# Flagellar assembly protein H: minibinder design notes

The target is flagellar assembly protein H from Microcystis; the chain shown may be only one domain of it.

Target sequence: MFGLSDLKQTRVYQEALAEGEERGLERGLERGLERGLERGLEQGLQEGERLVVENLLRVRFGELDSQIQAIISRILQLPPEEFTPLLLHCSKQELLKRFPPEKSPGN

Starting binder, 65 residues: MSLLQKLQVKFAEIAARRLLKIIEKELKKSGEEDWVLKVEPVEPEFNGDKLSQVFRIEFEKKKKQ

Backbone model:
Amino acid sequence: MFGLSDLKQTRVYQEALAEGEERGLERGLERGLERGLERGLEQGLQEGERLVVENLLRVRFGELDSQIQAIISRILQLPPEEFTPLLLHCSKQELLKRFPPEKSPGN
Amino acid sequence: MSLLQKLQVKFAEIAARRLLKIIEKELKKSGEEDWVLKVEPVEPEFNGDKLSQVFRIEFEKKKKQ
């Protein structure tokens, strides 16, 4: 599991910190940078997985129609070890059956 | 790109590479070794504040050996 302590050990984190502090000794900047890095980590990890899943399904099914797009976030809630067999072995209809679209009250 | 966006791109790359390895392992388990995932880095794109593109991923069936 890649957590905040692992993030702080990476070279990309150290380089980002150095770039953001090339001169300043700003305590507020340092705290804002840490929170921003945590958000960037979480968003980047989720977006990276989403991009892979979207591309894999597009290759398998030809296009990402609205039905598949609506369930990708639900698929990503599973651990990769659990959703990967589904992405590779389930048909489009089987995926939609396992992850039925939620009826939206506003749309 | 902002510092936050650069980090989002880097972590997206890390997460994508980890997931692609899991996919390759699953393809080997199922006996579908003929499939190859090719990854091409592309210019990162953001749609507003959300990352919309950082790789082009091609899933191709290799010719049989």

Every structure and every binding effect below is computed, and none has been measured in a laboratory.

## 1. Q8K + R18K

Both substitutions are in the binder's helix 1. Predicted affinity does not move, and the working design keeps Q8 and R18. Q8 lies against the target's G40 and hydrogen-bonds to its Q43. K8 keeps that hydrogen bond, shifts its packing to Q43 and G44, and adds a salt bridge with the target's E47. R18 only grazes the target's F2, and K18 makes no lasting contact. The new charge pair probably adds little to what glutamine already provides.

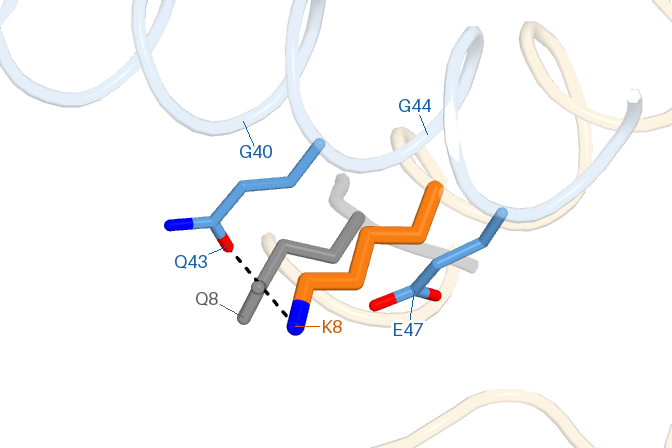
Q8K, with the old side chain in gray, the new one in orange and the target's G40, Q43, G44 and E47 in blue. In every panel, a dashed line is a polar contact in that particular model; the discussion ignores those that don't recur across predictions.

## 2. F11S + A12Y + L51K

Two substitutions are in helix 1 and the third is in a loop. Predicted affinity falls, so the working design is unchanged. F11 covers the target's L7, V12, G40, L41 and G44, while S11 touches only L41, G44 and L45. Y12 reaches E47, G48 and L51 as well as G44, but the backbone hydrogen bond A12 makes with G44 is gone. K51 gives up the target's L51 and gains a salt bridge with E47. A small polar serine is likely a poor stand-in for phenylalanine here, though the three changes cannot be separated.

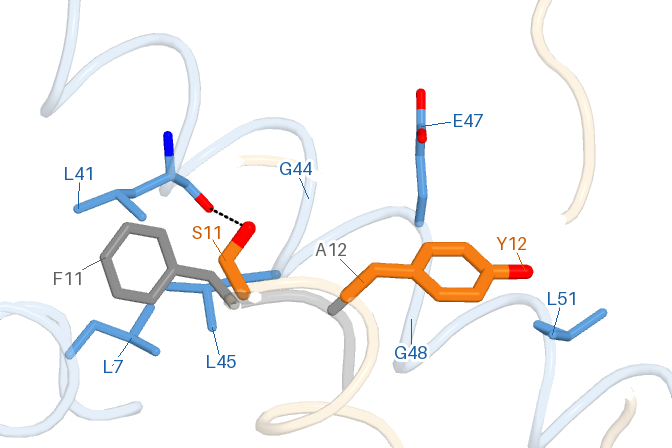
F11S and A12Y beside the target's L7, L41, G44, L45, E47, G48 and L51.

## 3. Q8K + F59I + K62V

These fall in helix 1, strand 2 and a loop. The mutant holds level with the working design in predicted affinity and is not carried forward. K8 again keeps the hydrogen bond to the target's Q43, this time without a salt bridge. I59 stays on the target's L56 and V59, as F59 does, and adds N55. Position 62 is clear of the target with either residue. Nearby, the binder's W35 gains L56 and I57 gains L51. The contacts do not show why this extra packing brings no predicted gain.

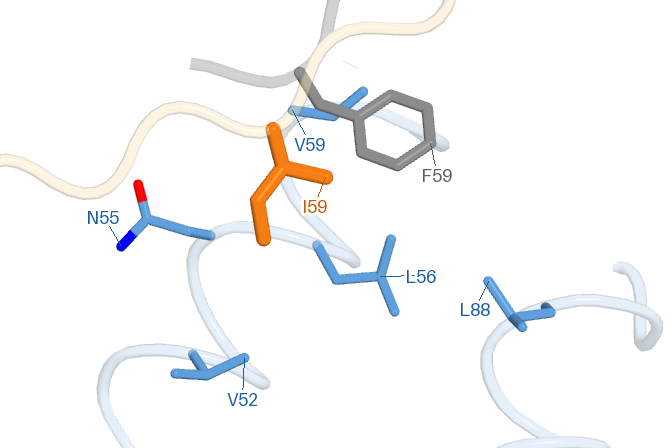
F59I beside the target's V52, N55, L56, V59 and L88.

## 4. L51V + F59I

One substitution is in a loop and the other in strand 2. Predicted affinity rises, and the mutant becomes the working design. L51 rests on the target's E47 and L51, whereas V51 has no stable contact. I59 again covers the target's N55, L56 and V59. W35 now meets L56, and the binder's F55 and I57 both reach the target's L51. The smaller valine may leave room for those two neighbors. F59I also appears in the previous mutant without a predicted gain, so the credit stays open.

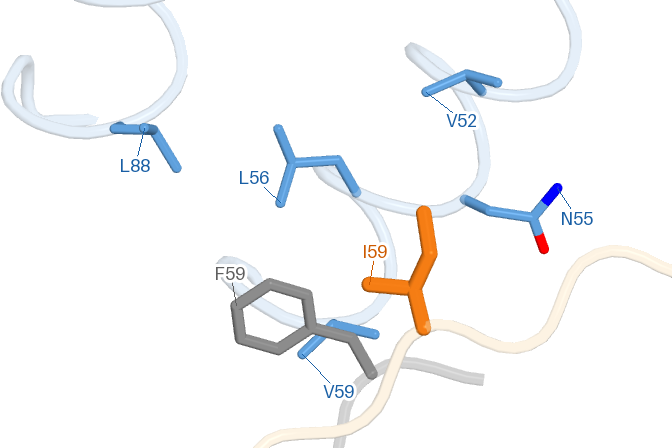
F59I beside the target's V52, N55, L56, V59 and L88.

## 5. L19A + S30A

Both positions are in helix 1. Predicted affinity falls, and the working design stays as it is. L19 sits among the target's E49, V52 and F83; A19 retains only V52. S30 has a faint contact with H89 that A30 loses. The binder's A16 gains G48 and I23 gains L56, which does not make up the difference. Alanine is probably too small to fill leucine's place, although S30A changes alongside it.

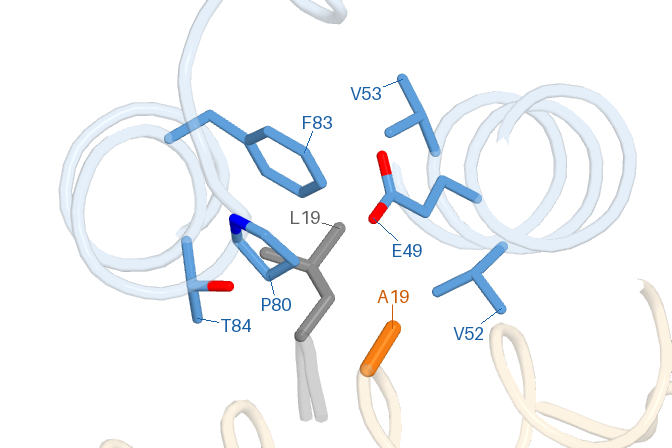
L19A beside the target's E49, V52, V53, P80, F83 and T84.

## 6. F11A + A12G + E60K

The first two are in helix 1 and the third in strand 2. There is no real change in predicted affinity, and the working design stands. F11 now touches the target's G40, L41 and G44; A11 touches L41, G44 and L45. G12 loses alanine's packing on G44 but forms a backbone hydrogen bond with it. K60 just reaches V59, where E60 has no contact. The side chain of Q8 also picks up a hydrogen bond to the backbone of G40. A small nonpolar residue seems to be enough at position 11.

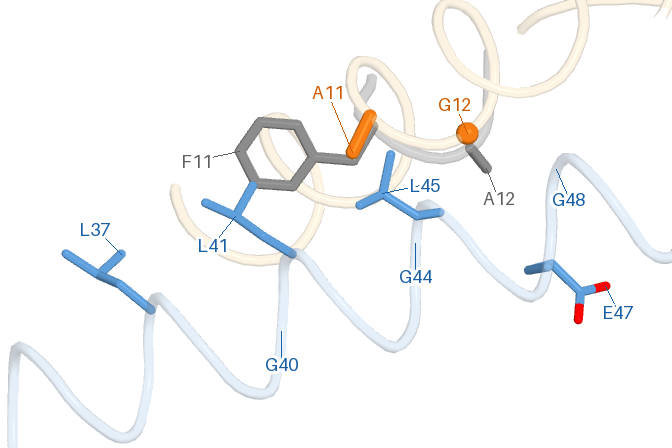
F11A and A12G beside the target's L37, G40, L41, G44, L45, E47 and G48.

## 7. F11W + A15Y + L19F

All three substitutions are in helix 1. Predicted affinity falls sharply, and the mutant is dropped. In the working design, F11 lies on the target's G40, L41 and G44, A15 on L45, and L19 on E49, V52 and F83. The model does not settle on a reliable placement for the mutant, so no replacement contacts can be read. Three larger side chains on one helix may simply be too bulky for this surface, but which of them matters most is unknown.

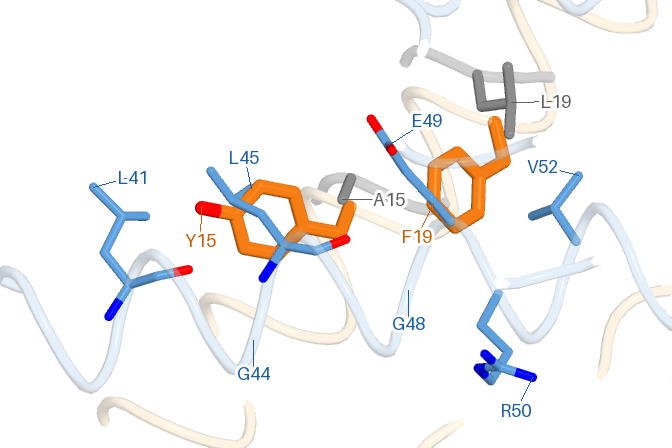
L19F and A15Y, with the mutant laid onto the working design's pose, beside the target's L41, G44, L45, G48, E49, R50 and V52.

## 8. Q8R + F11A + E26D

Helix 1 holds all three positions. Predicted affinity is essentially the same, and the working design remains in place. R8 trades Q8's contacts with the target's G40 and Q43 for a salt bridge with E47. A11 sits on L41, G44 and L45. D26 keeps T84, L88 and the hydrogen bond to H89, losing only P85. The binder's L4 gains L37. Aspartate has the same charge as glutamate and is only slightly shorter, which may be why so much survives at position 26.

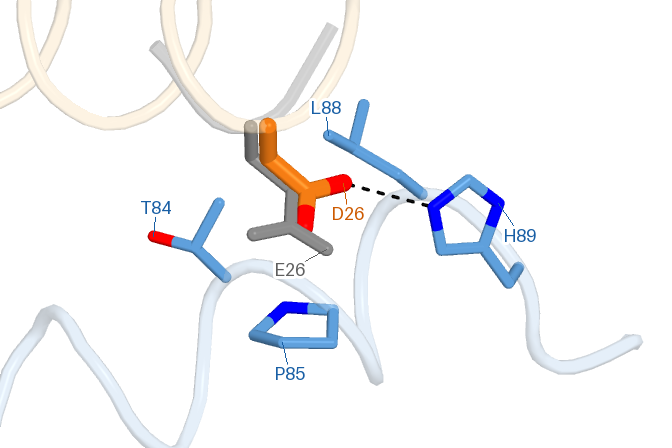
E26D beside the target's T84, P85, L88 and H89.

## 9. A12K + A16V + I59V

Two substitutions are in helix 1 and one is in strand 2. Predicted affinity falls, leaving the working design as before. K12 stays on the target's G44 and adds E47. V16 turns A16's light touch on G48 and V52 into fuller packing. V59 keeps the target's N55 and L56 but loses its V59, and the binder's F55 comes away from L51. Valine is smaller than isoleucine and may fill the strand's site less well, but the helix changes could also contribute.

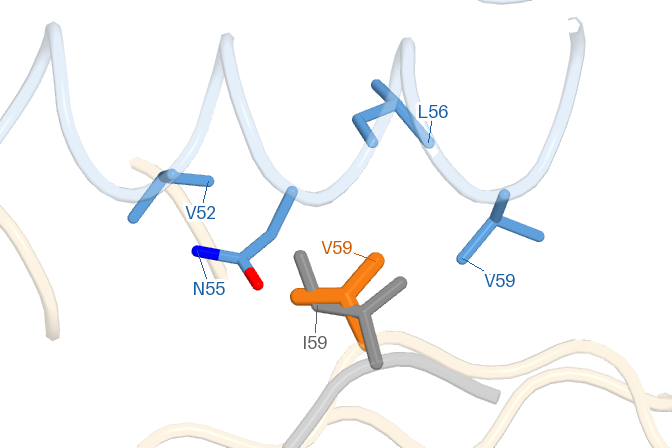
I59V beside the target's V52, N55, L56 and V59.

## 10. L7E + F11Y + L27F

All three are helix 1 positions. The mutant suffers a large fall in predicted affinity and is not kept. E7 packs against the target's L37 and G40, where L7 only skims L37. Y11 sits on L41, G44 and L45, and F27 stays on L88 just as L27 does. L4, Q8 and V51 gain contacts with R39, Q43 and E47 respectively, while the binder's F55 and I57 both lose the target's L51. A charged glutamate is likely a poor partner for L37, but no single substitution can be blamed.

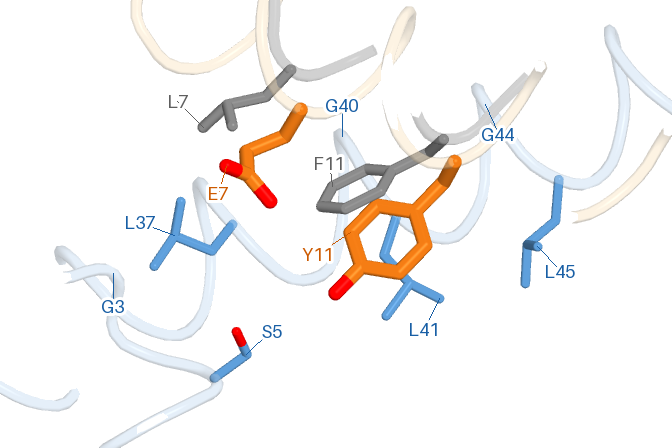
F11Y and L7E beside the target's G3, S5, L37, G40, L41, G44 and L45.

## 11. L7Y + A15L + I57L

Two positions are in helix 1 and the third is in strand 2. Predicted affinity falls, so the working design carries on. Y7 rests more firmly on the target's L37, L15 keeps A15's contact with L45, and L57 holds L51 and V52 while adding N55. Yet the whole pose shifts, and F11 loses G44. The larger side chains at 7 and 15 may push the helix out of place, which would explain a decline despite good local contacts.

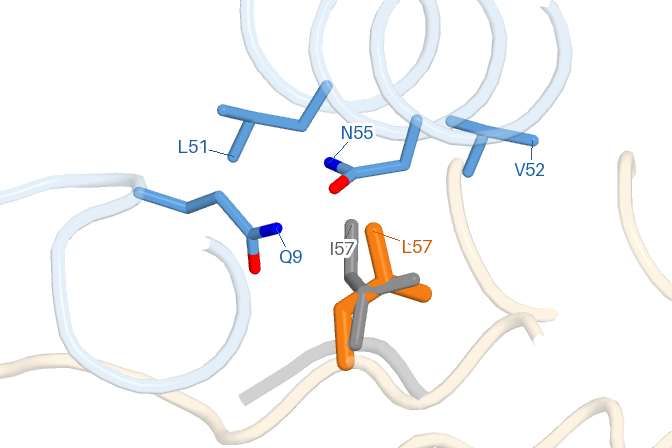
I57L, with the old binder laid onto the new pose, beside the target's Q9, L51, V52 and N55.

## 12. F11L + E26R

Both substitutions are in helix 1. Predicted affinity is unchanged, and so is the working design. L11 touches the target's L41 and L45, without F11's glycine contacts. R26 stays on T84, P85 and L88 but loses the hydrogen bond to H89. As the pose shifts, Q8 exchanges its hydrogen bond with Q43 for one to the backbone of G40 and packs on G44. A16 gains G48, and I22 loses T84. Leucine is nonpolar like phenylalanine, which may be why position 11 accepts it.

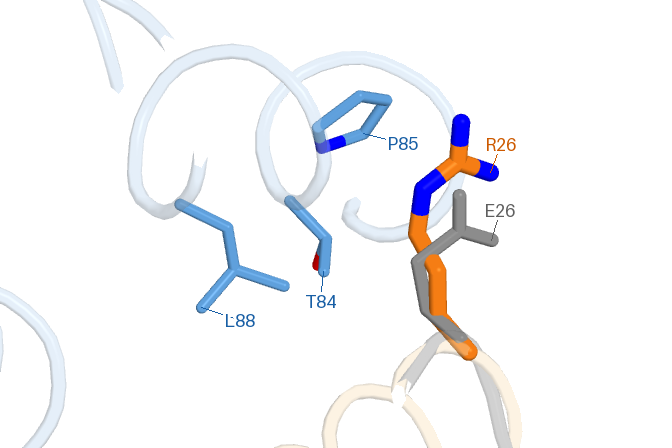
E26R, with the old binder laid onto the new pose, beside the target's T84, P85 and L88.

## 13. L19S + S30N + F55M

The first two are in helix 1 and the third in strand 2. Predicted affinity falls, and none of these substitutions is retained. S19 keeps the target's V52 but loses E49 and F83. N30 hydrogen-bonds to H89, while M55 has only a weak hold on L51. A16, I23 and V51 gain G48, L56 and E47. Small, polar serine probably cannot replace leucine's nonpolar bulk at 19, and the new hydrogen bond at 30 does not rescue the mutant.

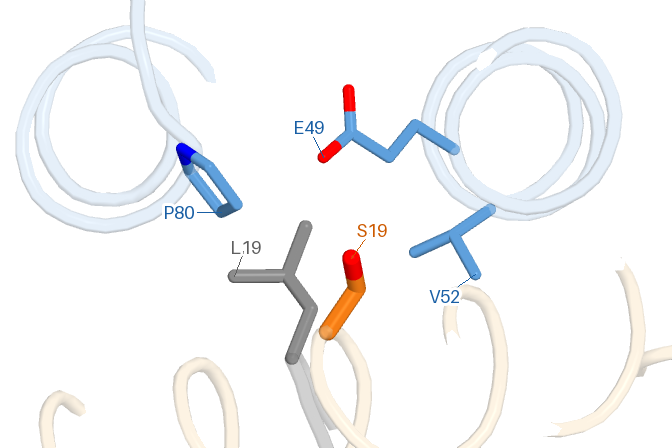
L19S, with the old binder laid onto the new pose, beside the target's E49, V52 and P80.

## 14. L20V + L27F

Both positions are in helix 1. Predicted affinity falls a long way, and the working design is untouched. L20 packs on the target's V52, and V20 loses that contact, perhaps because valine is shorter. F27 remains on L88. Farther off, L3 gains A16, F11 gains L7 and V51 gains E47, but W35 loses L56 and V59, and I57 loses L51. L27F also features in the large decline of trial 10, though it has company both times.

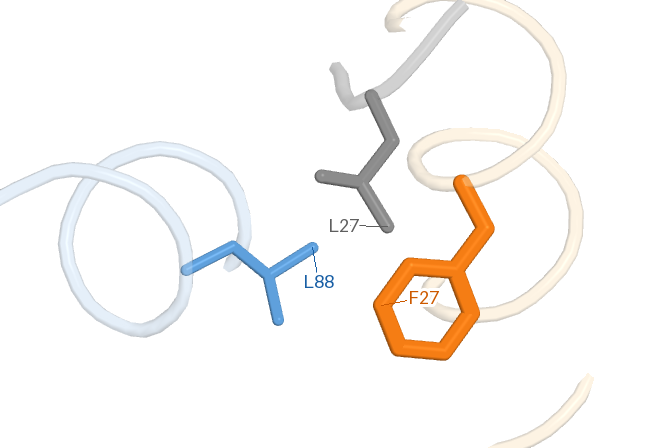
L27F beside the target's L88.

## 15. L4Q + Q8L + A12L

These three substitutions are in helix 1. Predicted affinity falls, and the working design holds its place. L8 stays near the target's Q43 but loses both the hydrogen bond and G40, since leucine's side chain cannot hydrogen-bond. L12 keeps G44 and adds E47. Q4, like L4, makes only loose contacts, now with G32, G36 and R39. F11 gains L37. The lost polar contact at position 8 may contribute, but the other two changes confound it.

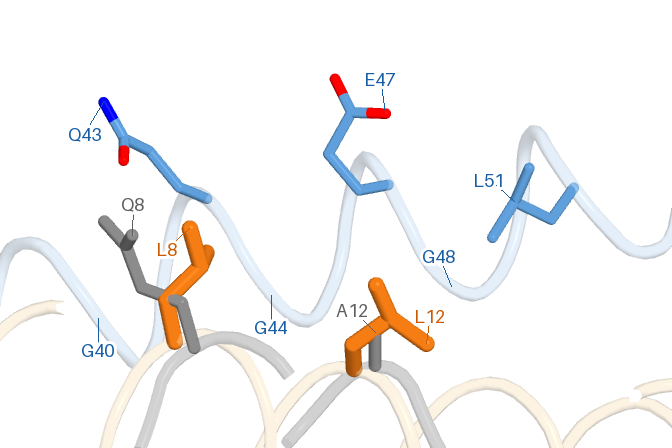
A12L and Q8L beside the target's G40, Q43, G44, E47, G48 and L51.

## 16. I22V + L27Y + K61I

Two are in helix 1 and one is in strand 2. Predicted affinity falls heavily, and the mutant is set aside. V22 keeps all of I22's partners, the target's P80, E81 and T84, and Y27 still meets L88. I61 loses K61's slight contact with V59. The pose moves: K50, V54 and I57 gain E47, L51 and N55, while W35 loses V59 and both F55 and I57 lose L51. Tyrosine's polar hydroxyl may suit the leucine at 88 poorly, but the contacts do not settle the cause.

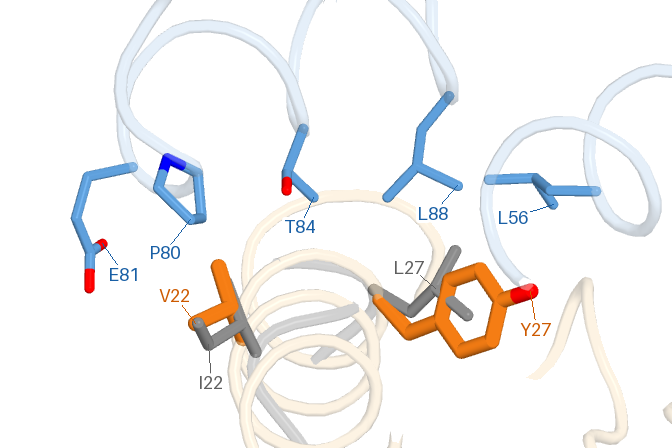
I22V and L27Y beside the target's L56, P80, E81, T84 and L88.

## 17. F11A + N47P + F55L

These are in helix 1, a loop and strand 2. Predicted affinity rises, and the mutant becomes the new working design. A11 sits on the target's G44 and L45, giving up G40 and L41. Position 47 is away from the target before and after. L55 loses F55's contact with L51, while V51 gains E47 and I57 gains N55. F11A makes no predicted difference in two earlier mixed mutants, so the rise may depend on its partners; the contacts do not explain it.

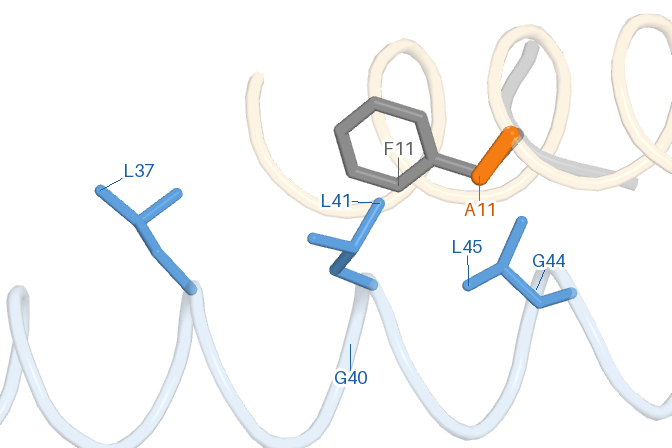
F11A beside the target's L37, G40, L41, G44 and L45.

## 18. A16Q + S30N + I59A

Two positions are in helix 1 and the last is in strand 2. There is a steep fall in predicted affinity, and the working design stays. Q16 packs more fully on the target's G48 and V52, and N30 gains packing and a hydrogen bond at H89. I59, however, covers V52, N55, L56 and V59, and A59 retains only a trace of V59. L20 also loses V52, and I57 loses L51. Alanine is probably too small for the strand's site, though its share of the fall is not isolated.

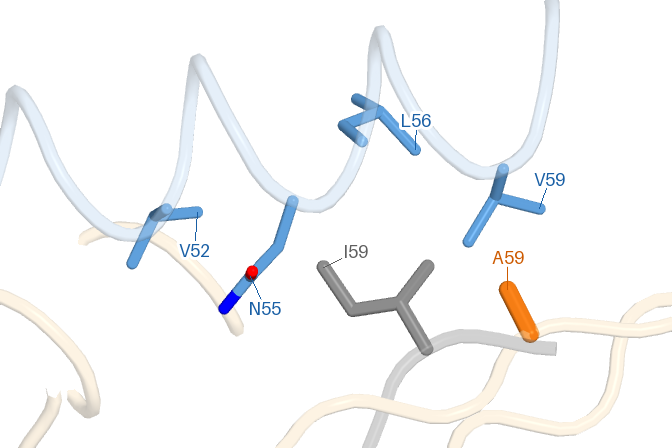
I59A beside the target's V52, N55, L56 and V59.

## 19. Q8K + V54A + I57F

The positions lie in helix 1, a loop and strand 2. Predicted affinity rises, and all three substitutions enter the working design. K8 keeps both the target's G40 and the hydrogen bond to Q43. Position 54 has no lasting contact with either residue. F57 meets the same L51, V52 and N55 as I57, while I59 lets go of L56 and V59. Phenylalanine's larger nonpolar surface may suit this patch better, but the gain belongs to the set.

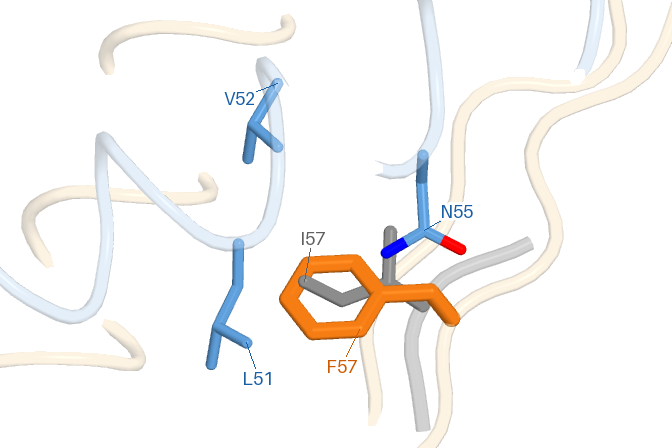
I57F, with the old binder laid onto the new pose, beside the target's L51, V52 and N55.

## The final design

The mutant from trial 19 is the best overall, with predicted affinity far above the start. It carries Q8K + F11A + N47P + L51V + V54A + F55L + I57F + F59I.

Final binder: MSLLQKLKVKAAEIAARRLLKIIEKELKKSGEEDWVLKVEPVEPEFPGDKVSQALRFEIEKKKKQ

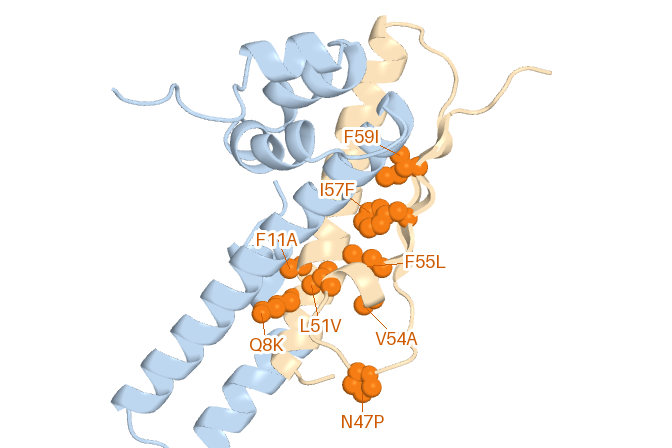
The whole final complex, with the target in pale blue, the binder in pale orange and the side chains that differ from the start as orange spheres.

## What this target wants from a binder

The predictions favor a helix with nonpolar side chains facing the target's own. L19, among E49, V52 and F83, is the clearest case: alanine, serine and phenylalanine there all accompany predicted losses. L20 on V52 and L27 on L88 also look worth keeping, since every mutant that changes them falls far, though never through one substitution alone.

Beside G44 and L45, the helix should stay slim. Alanine or leucine is tolerated at 11 and glycine at 12, whereas mutants with larger residues at 12 or 15 all decline. Position 8 favors a polar or positively charged side chain near Q43 and E47; its one leucine comes with a loss. Position 26 is more forgiving, accepting aspartate or arginine.

On strand 2, the predictions favor isoleucine at 59, with valine and alanine both in declining mutants, and phenylalanine at 57 against L51, V52 and N55. What to avoid is extra bulk along the helix, polar or undersized replacements at its leucines, and trust in a single new contact: several mutants gain hydrogen bonds or salt bridges and are still predicted to bind less well. Most substitutions were tested in groups, so these preferences remain tentative.